Client: The target is the cytochrome b561 bacterial/Ni-hydrogenase domain-containing protein from a Marinimicrobia bacterium.

Target sequence: MKIKIILFLTFSFSLSQFQDSLQIQIPLSKQILWGENGLIRKLNLAPESRKAELKLRHKMLKMHQTLGLVTSSMMGYQYYLGGKLYKGKEVDATIHKYLGYSIFGTYLTTASLSICAPPAMRYSSGVSSIKLHRFLSYIHFAGMLVMPYLGYLSAGNLDYVENEIEYNYSNKALEAHRFIGDITFYSFQLAFLITLLP

Starting minibinder: SIELHIKLGLLKFFDFIVNMLIDVSDDALEKLKKKIKKGKHKKKAKKPIPPISGMREILKKVKELLETAIKAAEEQLQ

Computed backbone of the complex, before any changes:
Amino acid sequence: MKIKIILFLTFSFSLSQFQDSLQIQIPLSKQILWGENGLIRKLNLAPESRKAELKLRHKMLKMHQTLGLVTSSMMGYQYYLGGKLYKGKEVDATIHKYLGYSIFGTYLTTASLSICAPPAMRYSSGVSSIKLHRFLSYIHFAGMLVMPYLGYLSAGNLDYVENEIEYNYSNKALEAHRFIGDITFYSFQLAFLITLLP
Amino acid sequence: SIELHIKLGLLKFFDFIVNMLIDVSDDALEKLKKKIKKGKHKKKAKKPIPPISGMREILKKVKELLETAIKAAEEQLQ
Repeated sequence: MKIKIILFLTFSFSLSQFQDSLQIQIPLSKQILWGENGLIRKLNLAPESRKAELKLRHKMLKMHQTLGLVTSSMMGYQYYLGGKLYKGKEVDATIHKYLGYSIFGTYLTTASLSICAPPAMRYSSGVSSIKLHRFLSYIHFAGMLVMPYLGYLSAGNLDYVENEIEYNYSNKALEAHRFIGDITFYSFQLAFLITLLP
Repeated sequence: SIELHIKLGLLKFFDFIVNMLIDVSDDALEKLKKKIKKGKHKKKAKKPIPPISGMREILKKVKELLETAIKAAEEQLQ
């Protein structure tokens, strides 16, 4: 009894310490950009001190938060317009197209601010709201990358014939655009809402 | 580990996306070929025809990389 308890506690403690060691690492993007031999340091773009780096990080992440809210709001309206277009309702498809390009631009700017910001002082181990936010960001990033291509193939009045019922290059593209659009929208909105949690 | 399971799940999601993009690209190419075969050259398209064949070739190369990464992740779970 006592020996099995001691072995179990020793094993559990060792696993916890090993797991903590594996979990406490600077993300790969931060190592590539800000590490000892990182690109930003090799190009002499880094601030003069670690304190200055942390001030830059704060500023970039405040901007990220603000642009994230703007992007979230634009996505809300785009989702509304996209739903109406899919149902064949009278909505200006040109607005949906250019709003889509604008969202892509603001999204990439918002993502870049987080990716390129200097690393934090400390990175937590285990599950956290920040890690869930990052997981969801892989989902909505993949979605955002493919949405313009799917949209382009799913839309357009191709002037090959007199009849105008030929609205797309692919009906599969239209269905994929809707499906991935839903995944992208909800994963982004959830990732945004999670930033309100501890 | 939980992290490795999450990584594998993301890779499989990306694999699903790439397969879907290849299928959509093939469908678009077939539709375009049918329009050309019917002699619908009389009017210009109102927007540029995207480089679907080039995109499909890129997607095939990405799929090879994903399959390799998925296989490696599955071996690490063994």

Consultant: All structures and binding outcomes discussed here are computed predictions, not measurements.

Client: The first trial is E3H. Should I prioritize it when choosing which binders to make?

Consultant: No, predicted binding falls. Neither Glu3 nor His3 steadily touches the target, though binder Met20 loses contact with target Leu150. The local contacts don't explain the drop.

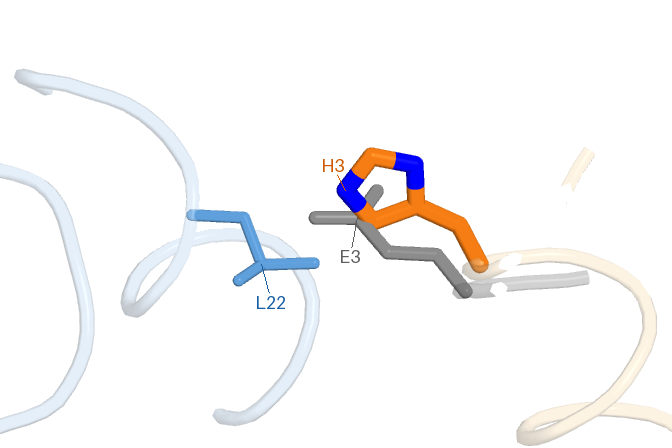
E3H near target Leu22, old binder overlaid on the new pose, with the old side chain gray, the new orange and target residues blue. Each close-up shows one of several predicted models, with close polar atoms joined by dashes; the description keeps to bonds found in a majority of the models.

Client: Do S25M, K40W and K43Y together weaken or strengthen the grip?

Consultant: They greatly weaken the predicted grip, leaving no reliable pose. Beforehand, binder Ser25 hydrogen-bonds to target Tyr149, Lys40 rests on target Val161, and Lys43 grazes target Asp159 and Tyr160. Methionine lacks serine's hydroxyl, which may matter, but no edit is isolated.

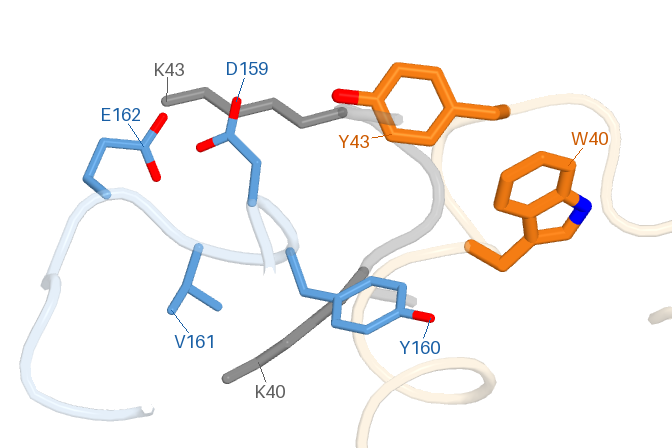
K40W and K43Y overlaid on the earlier pose, near target Asp159, Tyr160 and Val161.

Client: My colleague thinks the E3S, K31F, M55L variant binds more poorly than the parent sequence, our best so far. Is that true?

Consultant: Yes, far more poorly in the prediction, with no trustworthy placement. Phenylalanine cannot reproduce binder Lys31's salt bridge to target Glu166 or its hydrogen bond to Asn168. Replacing binder Met55, which lies against target Tyr149, or binder Glu3 could also contribute.

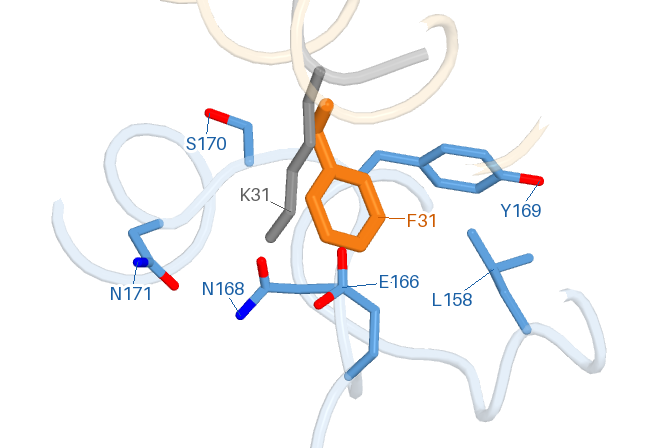
K31F overlaid on the earlier pose, near target Glu166, Asn168 and Tyr169.

Client: Should I prioritize L10E with I49W?

Consultant: No, modelled binding falls and the binder shifts. Its Leu10 sits against target Phe135 and Tyr138, whereas Glu10 keeps only Tyr138; a charge probably suits this aromatic patch poorly. Binder Trp49 also loses isoleucine's faint touch on target Tyr169.

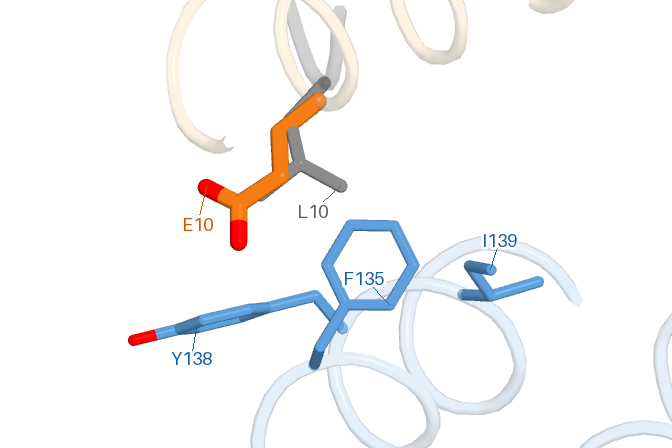
L10E beside target Phe135, Tyr138 and Ile139.

Client: Does P48F loosen or tighten the hold?

Consultant: It loosens the predicted hold. Pro48, in the binder's second helix, hydrogen-bonds through its backbone to target Tyr152. Phe48 leans on that ring instead, and the binder moves, losing first-helix contacts with target Tyr138, Tyr149 and Leu150. Those losses may outweigh the new packing.

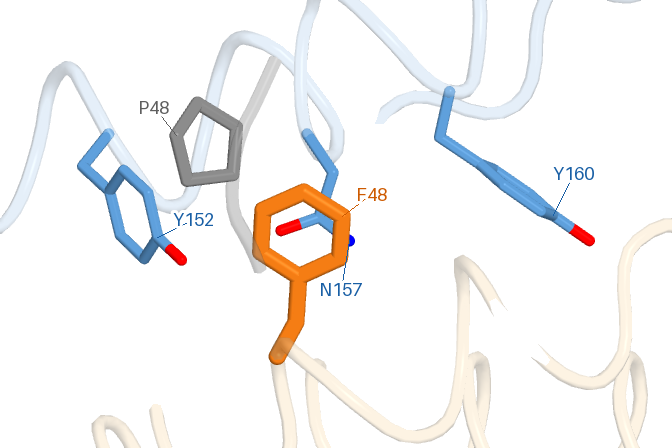
P48F near target Tyr152, old binder overlaid on the new pose.

Client: Is E3K with K47Y a poorer binder than the parent sequence, as my colleague suspects?

Consultant: Yes, the prediction agrees. Binder Lys47 hydrogen-bonds to the target backbone at Tyr152 and Ala155. Tyr47 lies against both, and target Lys97, without those bonds. That may be the cost, but editing binder Glu3 alone also hurts in the first trial.

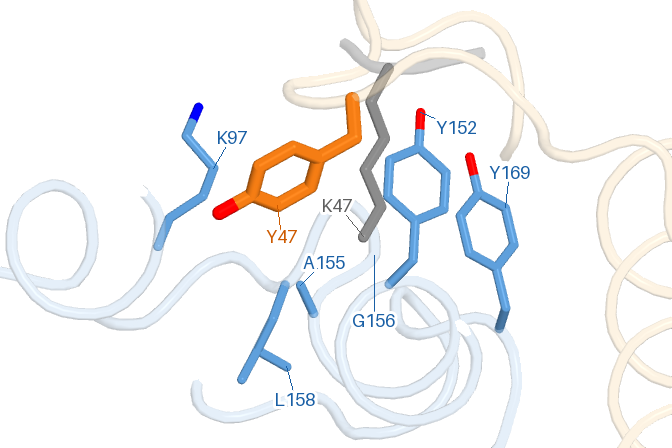
K47Y among target Lys97, Tyr152 and Ala155.

Client: Does the combination of L10A, P50V and I52G deserve priority?

Consultant: No, computed binding falls sharply, and no dependable pose emerges. In the parent sequence, Leu10 meets target Phe135 and Tyr138, Pro50 meets target Tyr152 and Tyr169, and Ile52 meets target Leu153. Trimming side chains on both helices probably removes too much hydrophobic surface.

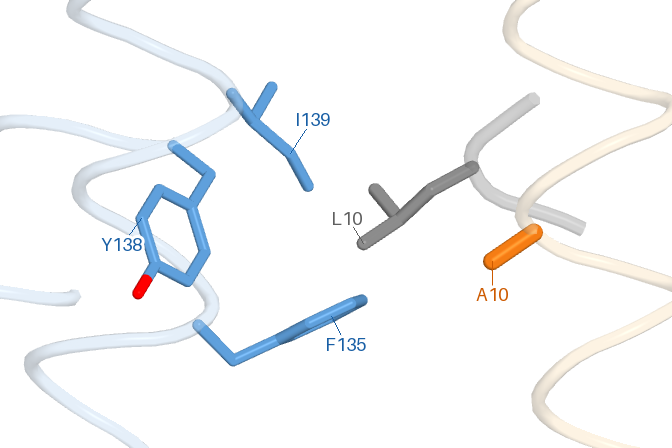
L10A beside target Phe135, Tyr138 and Ile139.

Client: Do I6T and K35R weaken or strengthen the grip?

Consultant: They strengthen the predicted grip, and both enter the parent sequence. Binder Thr6 keeps isoleucine's contact with target Phe135. Binder Lys35 only grazes target Glu166, while Arg35 lies against target Tyr167 and hydrogen-bonds to the Asn168 backbone. Arginine's broad, hydrogen-donating tip plausibly helps, though neither edit is tested alone.

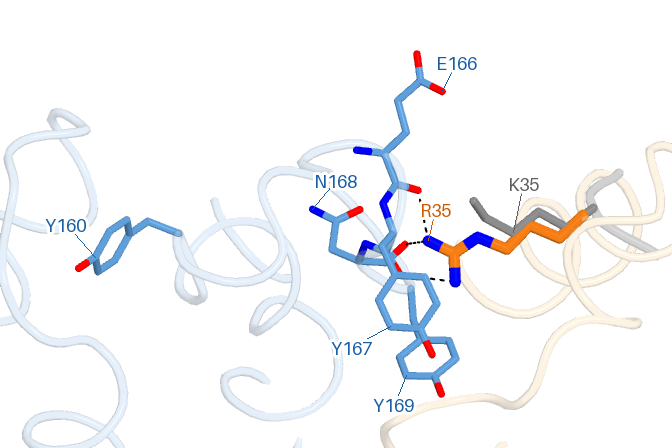
K35R near target Glu166, Tyr167 and Asn168.

Client: My colleague expects V24T with H41R to bind more poorly than the parent sequence. Does it?

Consultant: Yes, as modelled. Binder Thr24 keeps valine's contacts with target Leu150, Lys172 and Ala173, but its hydroxyl may be costly to bury. Binder loop position 41 has no stable contact either way, and binder Lys31 loses target Tyr169.

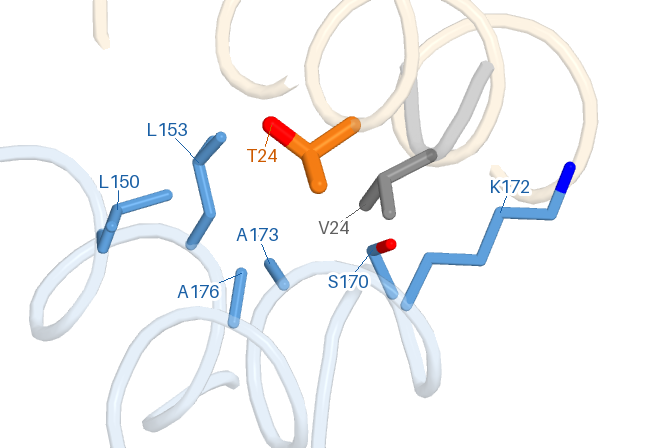
V24T among target Leu150, Lys172 and Ala173.

Client: Should I move P48R up my list?

Consultant: Yes, predicted binding rises, so it joins the parent sequence. Binder Arg48 gives up proline's backbone bond to target Tyr152 and rests on target Gly156. The binder shifts, its His41 now hydrogen-bonding to target Glu166 and its Ile52 reaching Tyr152, though its Val24 and Ala28 lose packing. A flexible, charged side chain may fit here better than phenylalanine's ring.

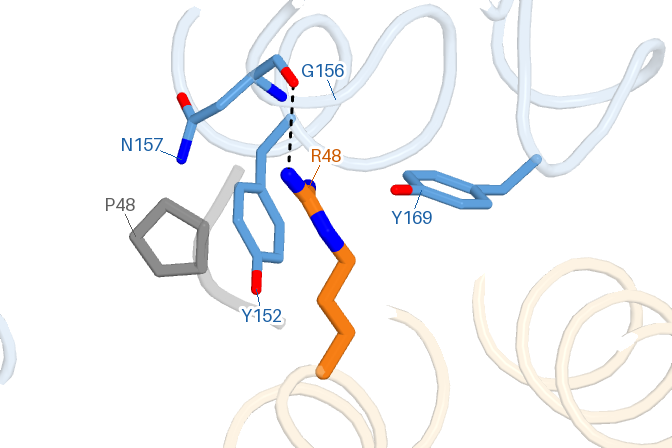
P48R near target Tyr152 and Gly156, old binder overlaid on the new pose.

Client: What do K7E, L21R and D27T do to the grip?

Consultant: They weaken it severely in the prediction, leaving the pose uncertain. Binder Leu21 nestles against target Val146 and Leu150, a greasy surface likely to disfavor arginine. Binder Asp27's hydrogen bond to target Ser170 is also at stake, while Lys7 has no lasting contact to lose.

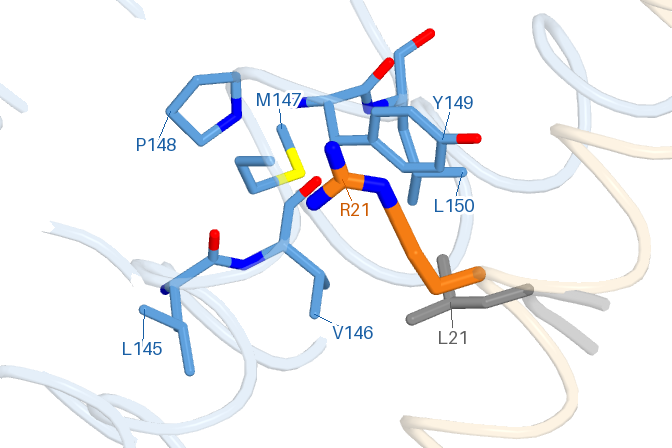
L21R overlaid on the earlier pose, near target Val146, Tyr149 and Leu150.

Client: Is it true that the F14R, K40L, M55F variant binds more poorly than the parent sequence?

Consultant: Yes, its computed binding is much poorer, and the pose moves. Binder Arg14 loses phenylalanine's contact with target Ala142, and Leu40 loses lysine's salt bridge to target Glu166. Binder Phe55 keeps methionine's partner, target Tyr149. The blame can't be assigned to one edit.

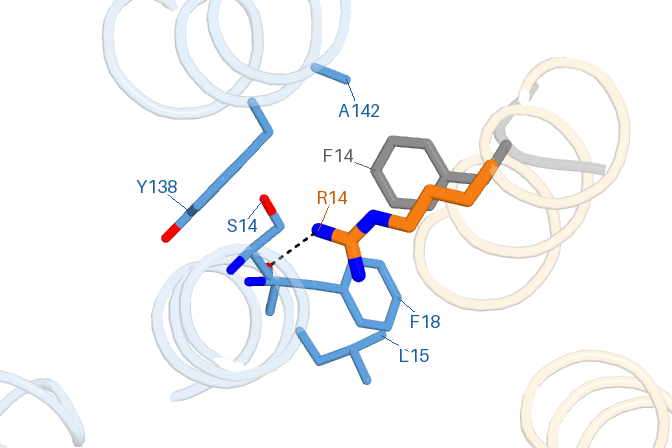
F14R near target Phe18, Tyr138 and Ala142.

Client: Should I prioritize A73T?

Consultant: There's no particular reason to; predicted binding is about unchanged, so the parent sequence stays. Neither residue at this second-helix position engages the target steadily. Binder His41 loses its bond to target Glu166 at no apparent cost.

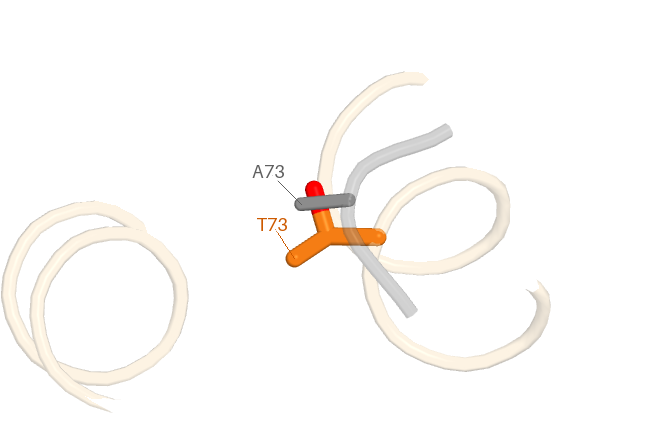
A73T, with no target residue close enough to draw.

Client: Do I17L, A28V and V62D loosen or tighten the hold?

Consultant: They tighten the modelled hold, and all are carried forward. Binder Leu17 keeps isoleucine's contact with target Ile180. Val28 settles against target Leu153, which alanine only brushes, and binder Asp23 gains packing against target Lys172. Binder position 62 stays off the interface. Valine's extra bulk may fill a gap, but this trial can't separate the edits.

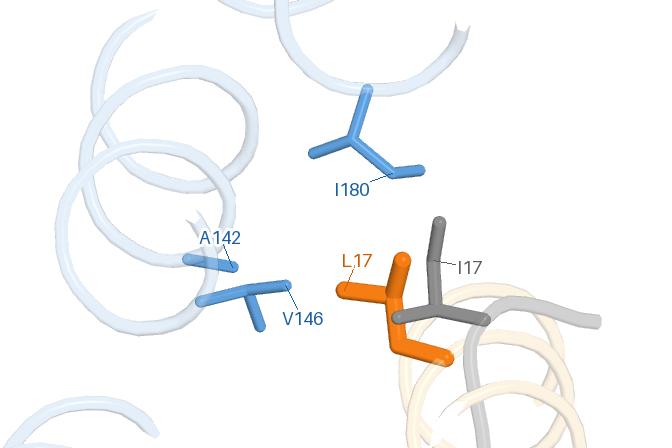
I17L among target Ala142, Val146 and Ile180.

Client: My colleague thinks F14N with H41R binds more poorly than the parent sequence. Your opinion?

Consultant: No, predicted binding is comparable, and neither edit is kept. Binder Asn14 merely skims target Ala142, where phenylalanine packs. Binder Arg41 trades histidine's contact with target Tyr167 for a salt bridge to target Asp159. A loss and a gain may cancel.

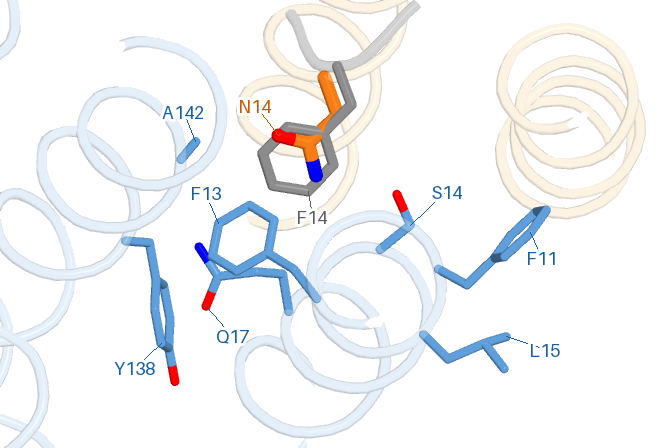
F14N near target Phe13, Ser14, Gln17 and Ala142.

Client: Is M20L worth prioritizing?

Consultant: Not especially; expected binding is similar, and Met20 stays. The binder shifts, with Leu20 retaining target Ala176 and Ile180 but losing Leu150. Either hydrophobic side chain seems adequate.

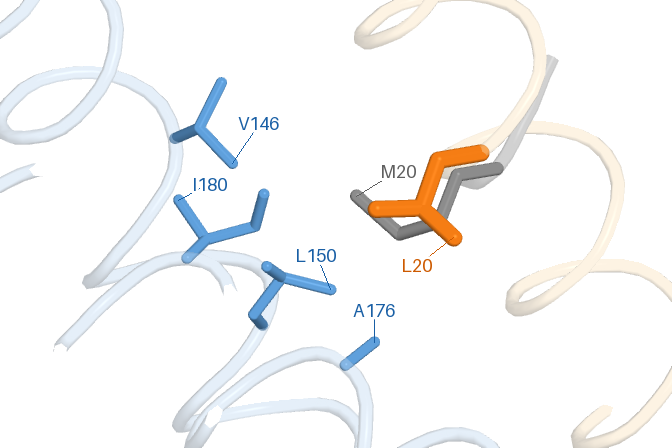
M20L among target Leu150, Ala176 and Ile180.

Client: Does D23S weaken or strengthen the grip?

Consultant: Neither; the computed grip is essentially unchanged, so Asp23 stays. Binder Ser23 replaces the salt bridge to target Lys172 with a hydrogen bond, suggesting that a neutral polar partner suffices.

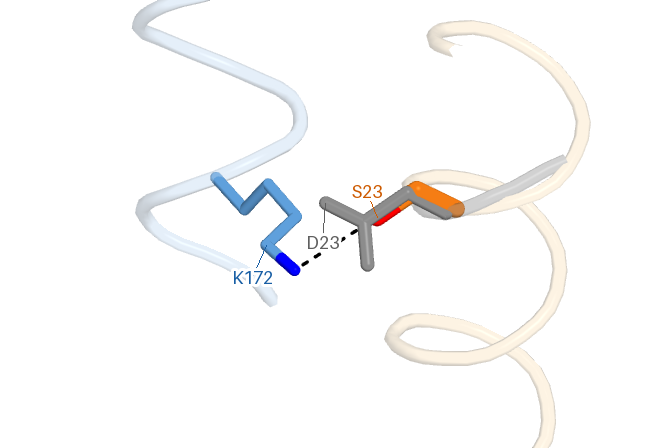
D23S beside target Lys172.

Client: Does I52D bind more poorly than the parent sequence, as my colleague believes?

Consultant: Yes, the predicted loss is large. Binder Ile52 lies against target Tyr152 and Leu153; Asp52 holds neither. The pose shifts, and binder Val24 also loses Leu153. A short, charged side chain probably cannot cover this hydrophobic patch.

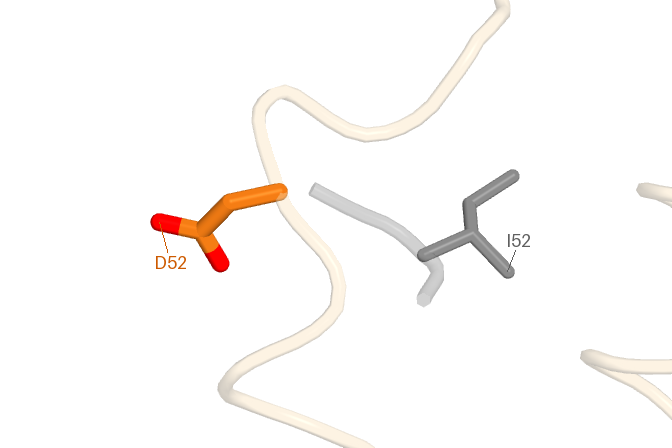
I52D, old binder overlaid on the new pose, with no target residue close enough to draw.

Client: Which design comes out best overall?

Consultant: The one carrying I6T, I17L, A28V, K35R, P48R and V62D. It is predicted to bind far better than the start, with a confidently modelled interface.

Its sequence: SIELHTKLGLLKFFDFLVNMLIDVSDDVLEKLKKRIKKGKHKKKAKKRIPPISGMREILKKDKELLETAIKAAEEQLQ

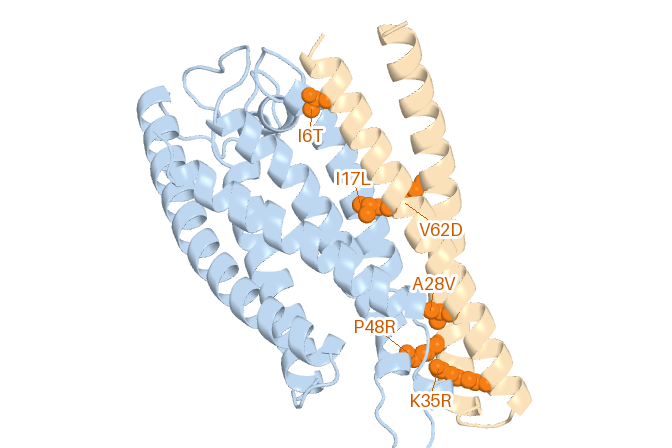
The final complex, target pale blue and binder pale orange, with side chains that differ from the start as orange spheres.

Client: So what does this target want from a binder?

Consultant: The predictions favor a hydrophobic face on the binder's first helix: Leu10, Phe13, Phe16, Leu17, Met20, Leu21, Val24 and Val28, covering the target helices from Phe135 to Leu153 and Ala173 to Ile180. On the second helix, nonpolar Ile52 against target Tyr152 and Leu153 has the clearest support, with Met55 covering target Tyr149. Arginine is favored at binder position 48, though it has no steady contact in the final complex.

Around that core, the favored design places polar groups: Ser25 for target Tyr149, Asp27 for target Ser170, Arg35 for the target backbone around Tyr167, and Lys40 for target Glu164. Binder position 20 tolerates leucine, and 23 tolerates serine.

The predictions disfavor aspartate at binder position 52, phenylalanine at 48 and histidine at 3. Less certainly, since those edits come in groups, they argue against charges at 10, 14 or 21, and against swapping the hydrogen-bonding residues for greasy ones.